# Nanobody variants against the acetolactate synthase small subunit

The target was the acetolactate synthase small subunit from Rhizobiaceae.

Target sequence: MLIQQLPDEPVAGAIIVKLYRYGDEVRGYVRQVVDPSKDDVIFPGEEMEPEAAFRLAEAHSRGEAPIYVELVEDVQWDSNWGTLIS

Starting nanobody, numbered sequentially like the target: QVQLQESGGGLVQAGGSLRLSCTTSGFTFGGKSMSWFRQAPGEEREFVGAISSSDGRTDYADSVKGRFTISRDNAKNTFYLQMNSLKTEDTAVYYCAKGKGYFLYGNIHRYDYWGQGTQVTVSS

Structure prediction before any mutation:
């Protein structure tokens, strides 16, 4: 799965996986930009493992909406999650 | 650029009241959710309450429910935390926080922006 880093202004419909540290582990959640002037929709699922978060994002994208990743708290990309493109 | 600034903290006696303000800039104020957190010495940041973006619904931690009220003033780009019936255990640094989605609750990882905090001290 090809994944891009979150741009400053993602388009409406974009699906974003945020990955953060929870102790020694990496966890995430998934949101979608619906209307940039409002809060994003957060999909059900808390503190998901990264692979589960990306599967949820892909299921909602249906190959149409772009999928971005937001890495915080010094999370390093793991090639097991997919291919991070510039 | 999103910026959050808390104010209104201070020293107050138990049973008293205090109103905190969170002045915001760098985002469209209406339609945005905001949350209040607090942190006592030696503890993790704790969720206090939130005001939902679309309809202004509020939700509160059980420890403050019925005593604290969150509101907003769209004309002033300001959120408020009205704290009544204060207890010594309410002593903490209070933070306002903004995430990009709704249903943020106590998961600090859903918040992208934080103020620097304002001290509230409740004396017996």
């Amino acid at each position: 799965m090809l994944i891009q880093q979150l741009p400053d202004e993602p388009v409406a419909g974009a699906i974003i996986v945020k990955l953060y540290r929870y102790g020694d582990e990496v966890r995430g959640y998934v949101r979608q930009v619906v209307d940039p002037s409002k809060d994003d929709v957060i999909f059900p699922g808390e503190e998901m493992e990264p692979e589960a978060a990306f599967r949820l994002a892909e299921a909602h994208s249906r190959g149409e909406a772009p999928i971005y990743v937001e890495l915080v708290e010094d999370v390093q990309w793991d090639s097991n999650w997919g291919t991070l493109i510039s | 650029q999103v910026q959050l600034q808390e104010s209104g903290g201070g020293l107050v006696q138990a049973g008293g009241s205090l109103r905190l303000s969170c002045t915001t800039s760098g985002f469209t104020f209406g339609g945005k959710s905001m949350s209040w957190f607090r942190q006592a010495p030696g503890e993790e940041r704790e969720f206090v309450g939130a005001i939902s973006s679309s309809d202004g619904r509020t939700d509160y931690a059980d420890s403050v429910k019925g005593r604290f009220t969150i509101s907003r003033d769209n004309a002033k780009n300001t959120f408020y935390l009205q704290m009544n019936s204060l207890k010594t255990e309410d002593t903490a640094v209070y933070y306002c926080a903004k995430g990009k989605g709704y249903f943020l609750y106590g998961n600090i990882h859903r918040y992208d922006y934080w103020g620097q905090g304002t001290q509230v001290t409740v004396s017996s």

All structures and binding outcomes here were computed rather than measured.

## 1. G30V, Y102I and N107Y

Predicted affinity with G30V, Y102I and N107Y was compromised. Binder Y102, in CDR3, had lain against target D39, D40 and V41 and shared a backbone hydrogen bond with D40, while the other replaced residues only grazed the target. The variant could not be placed reliably, so loss of the aromatic ring was only one possible cause.

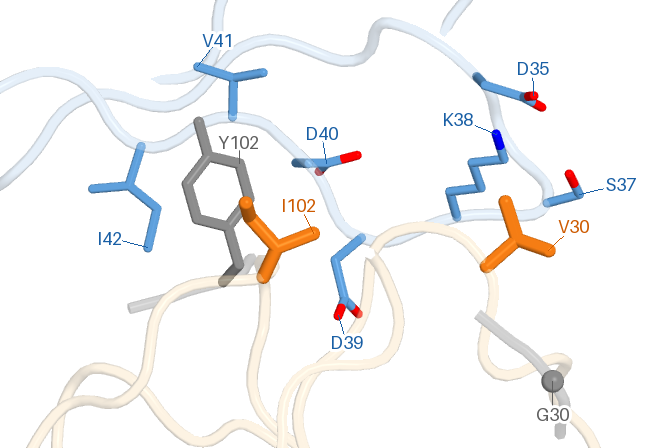
Y102I and G30V laid onto the earlier pose, with old side chains gray, new ones orange and target residues, including S37, D39 and D40, blue. Each close-up shows one of several predicted models, with close polar atoms joined by dashes; only those that persist from model to model count as bonds in the text.

## 2. S33T, H109R and R110A

With S33T, H109R and R110A, modelled binding came out weaker than for the starting design. Binder S33 had hydrogen-bonded to target D39, binder H109 to target K18 and E73, and binder R110 to the backbone of target G45. No dependable pose emerged, and no single substitution could be blamed.

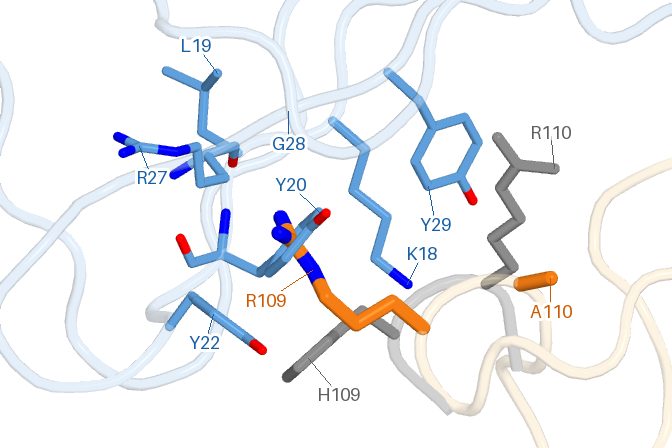
H109R and R110A overlaid on the earlier pose near target K18, Y20 and Y29.

## 3. G31K, G101K and Y102W

The predicted outcome of G31K, G101K and Y102W for target engagement was a loss. Binder G31 and Y102 had made backbone hydrogen bonds with target D39 and D40, respectively, with binder G101 close by. Larger side chains may have crowded this target loop, although the new arrangement was uncertain.

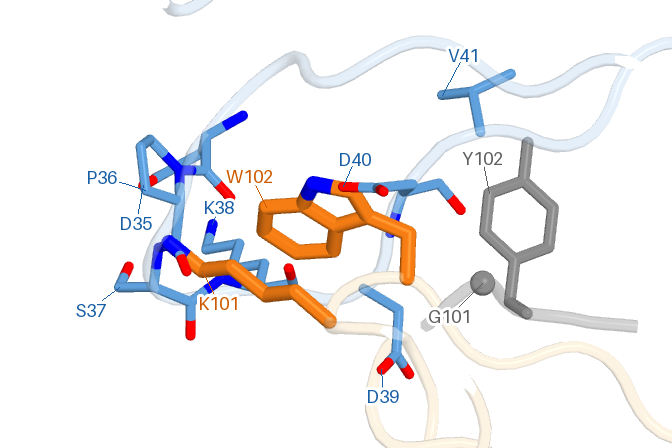
Y102W and G101K overlaid on the earlier pose beside target D39, D40 and V41.

## 4. Y105F

Assessed with Y105F, the binder was predicted to perform like the starting design. Neither ring at this CDR3 position kept a steady hold on the target, which probably explained why removing the hydroxyl mattered little. The substitution was not kept.

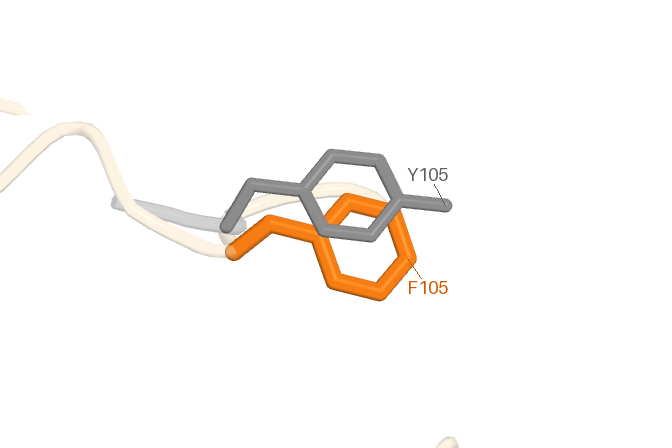
Y105F, with no target residue near enough to be drawn.

## 5. K32W, G101N and H109L

For K32W, G101N and H109L, computed affinity was reduced. Binder K32, in CDR1, had hydrogen-bonded to the backbone of target P36 and K38, a role poorly suited to a bulky tryptophan. With no reliable pose, its effect could not be separated from those of the CDR3 substitutions.

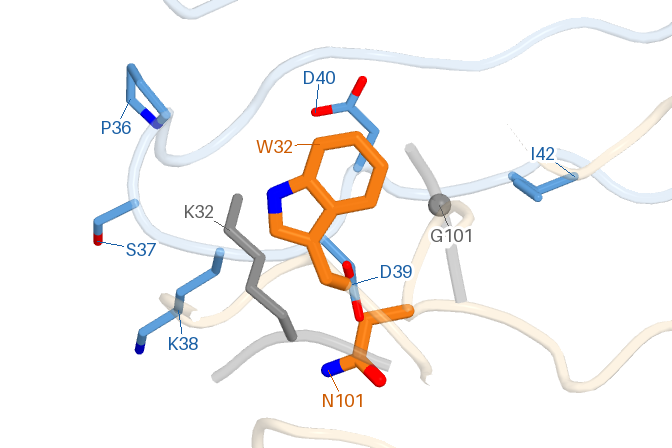
K32W and G101N overlaid on the earlier pose near target P36, K38 and D40.

## 6. H109L

With H109L alone, predicted binding came out weaker than for the starting design. Binder H109 had rested against target Y20 and hydrogen-bonded to target E73. A leucine side chain cannot make that bond, a plausible reason for the loss, though the variant's placement was too uncertain to confirm it.

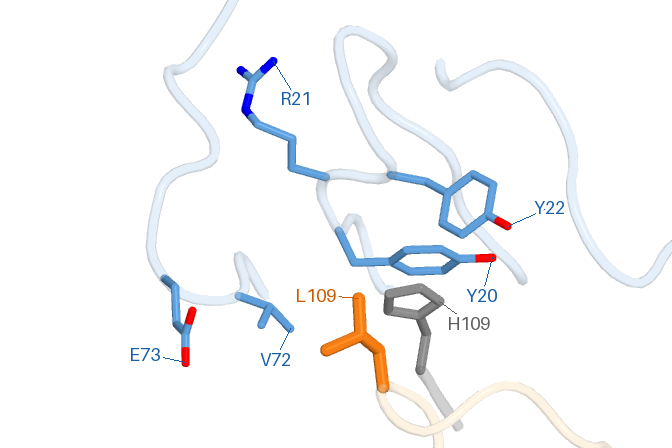
H109L beside target Y20, Y22 and E73.

## 7. G101Q, Y102W and D112E

The modelled result of G101Q, Y102W and D112E was a loss of engagement, with no trustworthy pose. Binder positions 101 and 102 again gained bulk beside target D39 and D40. Binder D112 had formed a salt bridge with target K18, which the longer glutamate may have disturbed despite keeping the charge.

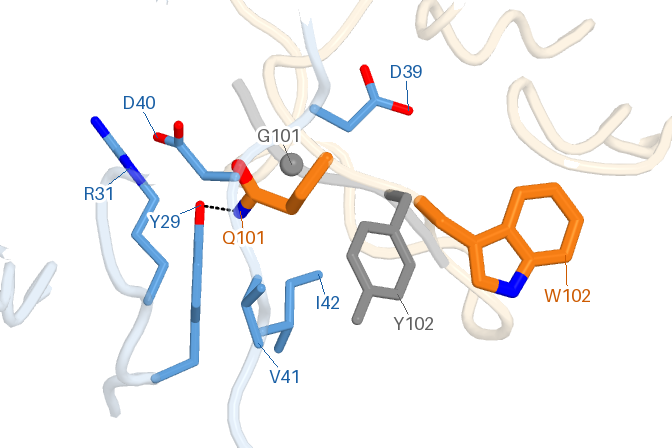
G101Q and Y102W near target D39, D40, V41 and I42.

## 8. H109V and R110V

Carrying H109V and R110V, the binder was predicted to underperform the starting design. The original side chains had reached target Y20 and E73 from position 109, and target Y29, I42 and G45 from position 110. Valines may have been too short to replace them, but the complex was not modelled convincingly.

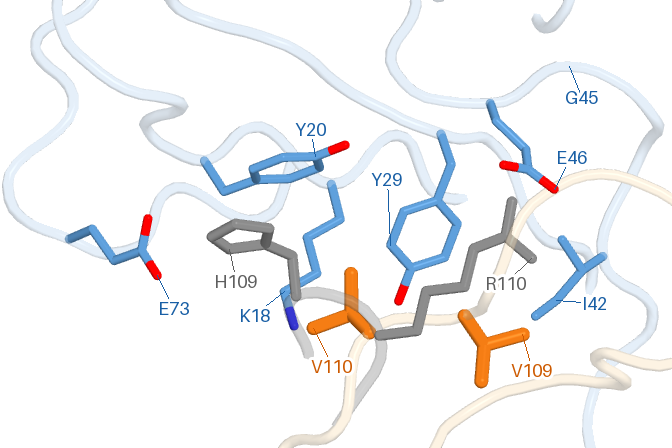
H109V and R110V overlaid on the earlier pose near target Y20, Y29, I42 and E73.

## 9. R110F

Predicted affinity with R110F was improved. The binder's arginine had leaned on target Y29 and I42 and bonded to the G45 backbone. Phenylalanine instead settled against target Y20, Y29 and E46, and binder K32 gained contact with target S37.

The tyrosines on the target's strands probably suited a neutral ring better than a flexible, charged side chain. This variant became the best design so far.

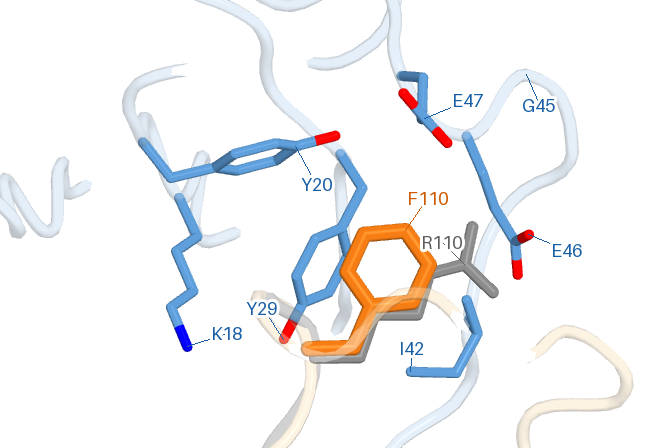
R110F among target Y20, Y29, I42 and E46.

## 10. S33N, F103M and F110R

With S33N, F103M and F110R, computed binding came out weaker than for the best design so far, and the pose was unreliable. Reversing the previous gain probably contributed. The other substitutions also put at risk binder S33's hydrogen bonding to target D39 and binder F103's packing against target Y29 and I42.

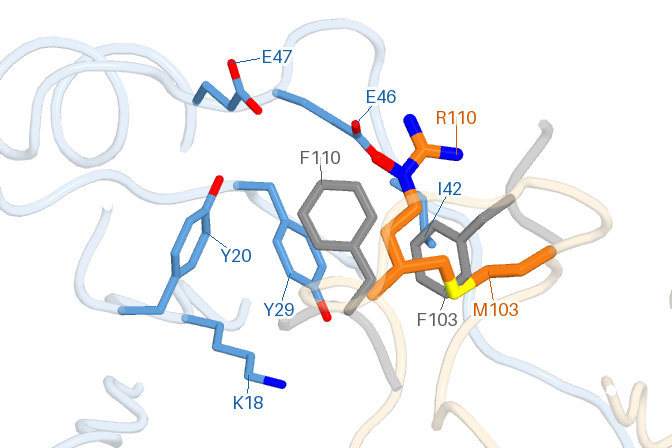
F110R and F103M near target Y20, Y29 and I42.

## 11. S53H

The predicted effect of S53H on engagement was a loss. Binder S53, in CDR2, had hydrogen-bonded to target D39, whereas histidine merely brushed it. The missing bond or the difficulty of fitting a larger ring could have been responsible.

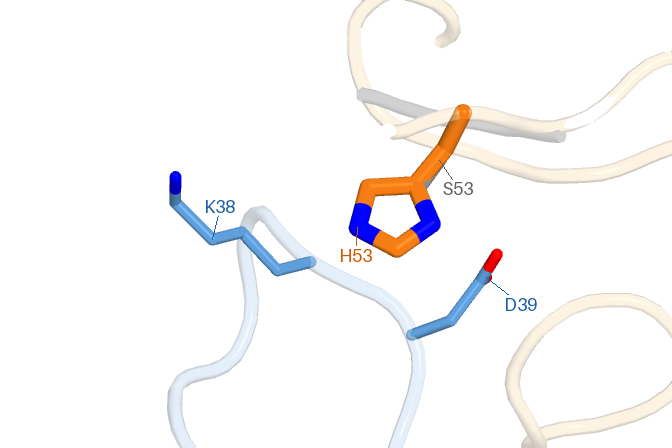
S53H beside target K38 and D39.

## 12. S53G, Y105F and F110Y

Assessed with S53G, Y105F and F110Y, the binder was predicted to outperform the best design so far. Binder Y110 stayed against target Y20 and Y29 and added a hydrogen bond to the E47 backbone, a possible source of the gain. Meanwhile, binder position 105 loosened its contact with target E46, and binder K32 lost its bond to target K38.

Glycine at binder position 53 gave up the bond to target D39, as histidine had, suggesting that this bond was dispensable. All three substitutions were carried forward.

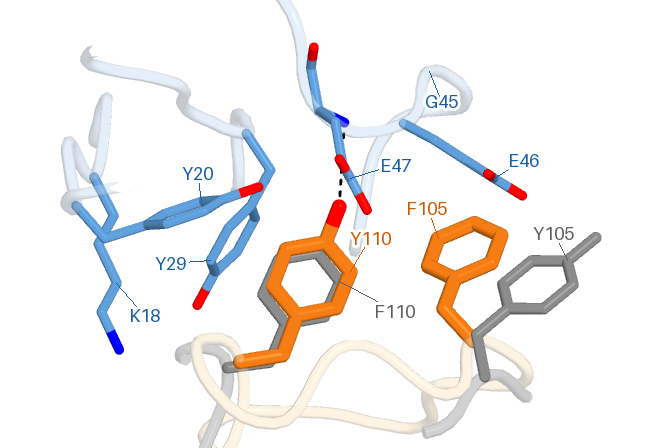
F110Y and Y105F near target Y20, Y29, E46 and E47.

## 13. K32V and N107R

For K32V and N107R, predicted affinity was severely compromised. Binder K32 had bonded to the backbone of target P36 and lain along S37 and K38, while binder N107 had bonded to target Y20 and E47. Valine lacks lysine's reach and amino group, and arginine is much longer than asparagine. Either might have mattered, but no credible pose distinguished them.

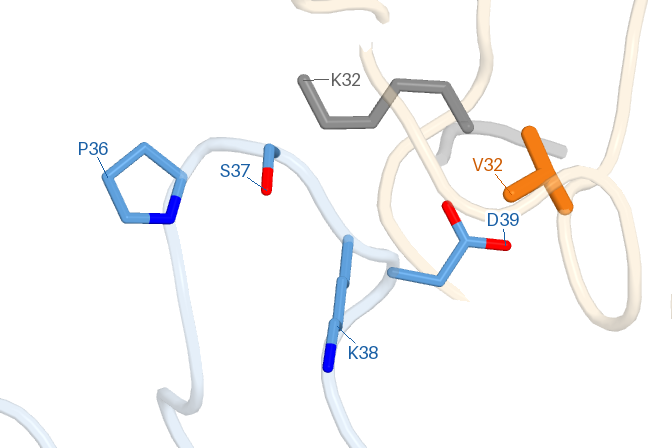
K32V beside target P36, S37 and K38.

## 14. G53R, F103M and Y110D

With G53R, F103M and Y110D, modelled binding came out far weaker than for the best design so far. Binder F103 and Y110 had together covered target Y20, Y29 and I42. Aspartate may have been repelled by target E46 and E47, and arginine may have crowded target D39, though the complex was too uncertain to show either effect.

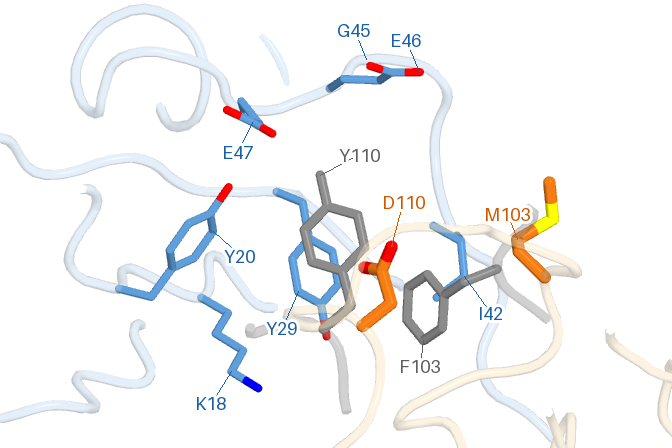
Y110D and F103M overlaid on the earlier pose near target Y20, Y29, I42 and E47.

## 15. K100V and F103I

The computed outcome of K100V and F103I for engagement was an improvement. Valine removed a positive charge from beside target R31, kept the backbone bond with target D40 and added packing against target I42. Binder I103 held on to target I42 but no longer met Y29.

Nearby, binder Y110 shifted from target Y20 to I42, binder N107 and Y110 lost their bonds to target E47, and the backbone of binder H109 gained one to target Y29. Relief of charge repulsion was a possible explanation, but neither substitution was tested alone. Both were kept.

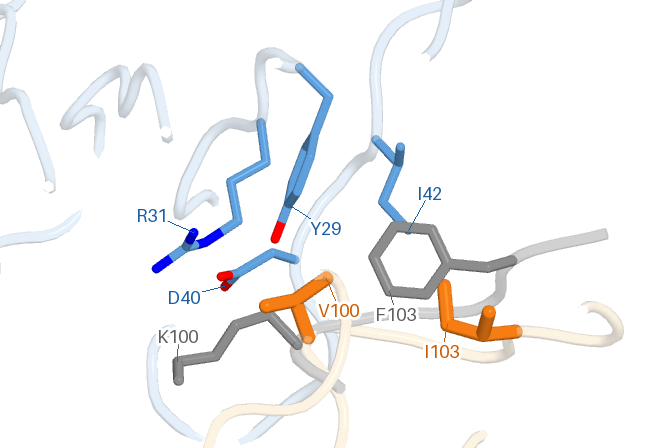
K100V and F103I among target Y29, R31, D40 and I42.

## 16. V100K, F105Y and Y110A

Carrying V100K, F105Y and Y110A, the binder was predicted to outperform the best design so far. Binder Y105 spread across target Y29, E46 and E47 and hydrogen-bonded to the G45 backbone, where phenylalanine had met only E46. Binder A110 exchanged the tyrosine's packing for contact with target Y20 and bonds from its own backbone to target K18 and Y29.

Binder N107 now lay against target Y20 and Y22 and bonded to the R21 backbone instead of Y20, while binder H109 lost its bond to target Y29. The small alanine may have let CDR3 settle differently, making room for binder Y105. The gain came even with binder K100's charge back beside target R31, and all three substitutions were kept.

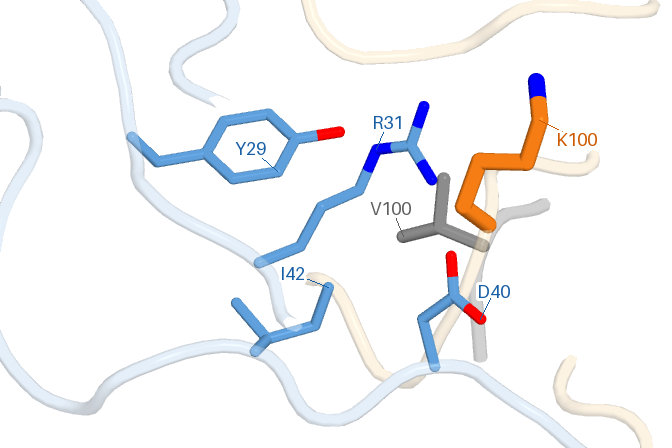
V100K near target R31, D40 and I42.

## 17. G31S, K32R and Y105S

Predicted affinity with G31S, K32R and Y105S was sharply reduced. Binder S31 lost glycine's backbone bond with target D39. Binder S105 hydrogen-bonded to target E47 but gave up the tyrosine's contacts with Y29, G45 and E46. These losses apparently outweighed binder R32's added bonds to the backbone of target S37 and K38, and binder I103's new contact with target Y29.

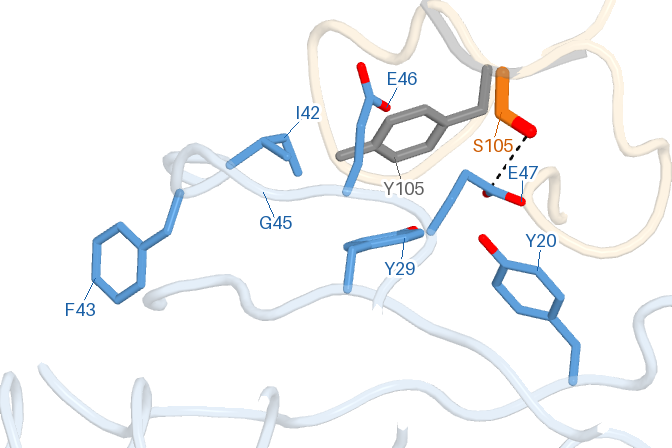
Y105S near target Y29, G45, E46 and E47.

## The resulting design and the target's preferences

Variant 16 was the best overall, with predicted binding far better than that of the start. Its net substitutions were S53G, F103I and R110A.

Final sequence: QVQLQESGGGLVQAGGSLRLSCTTSGFTFGGKSMSWFRQAPGEEREFVGAISGSDGRTDYADSVKGRFTISRDNAKNTFYLQMNSLKTEDTAVYYCAKGKGYILYGNIHAYDYWGQGTQVTVSS

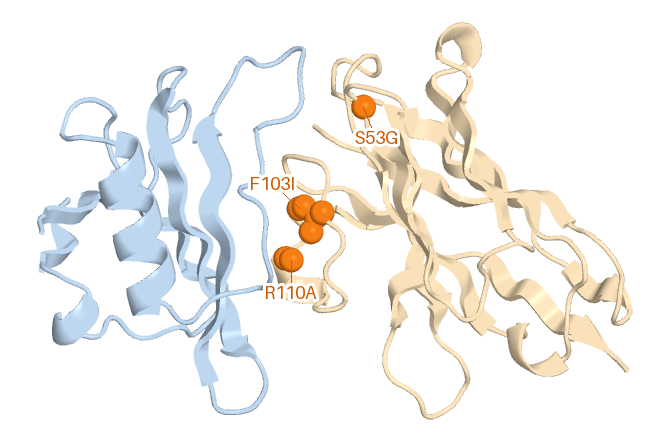
The whole final complex, with the target pale blue, the binder pale orange and side chains that differ from the start as orange spheres.

Along the target loop from P36 to D40, the predictions favored glycine at binder position 31, a long hydrogen-bond donor such as lysine at 32, and serine at 33. Binder position 100 paired its backbone with target D40 as either lysine or valine, and position 53 did best when small.

Across the target's strands and adjoining loop, the favored CDR3 placed hydrophobic I103 on target I42, aromatic Y105 over target Y29 and E46, and N107 and H109 against target Y20, with acidic D112 meeting target K18. Binder position 110 appeared to depend on its neighbors: phenylalanine beat arginine directly, while alanine featured in both an unfavorable combination and the best one.

The predictions argued directly against leucine at binder position 109 and histidine at 53. On the less certain evidence of combined substitutions, they also disfavored enlarging binder G31 or G101, replacing K32 or Y102, shrinking Y105 to serine, and placing a negative charge at 110 near the target's glutamates.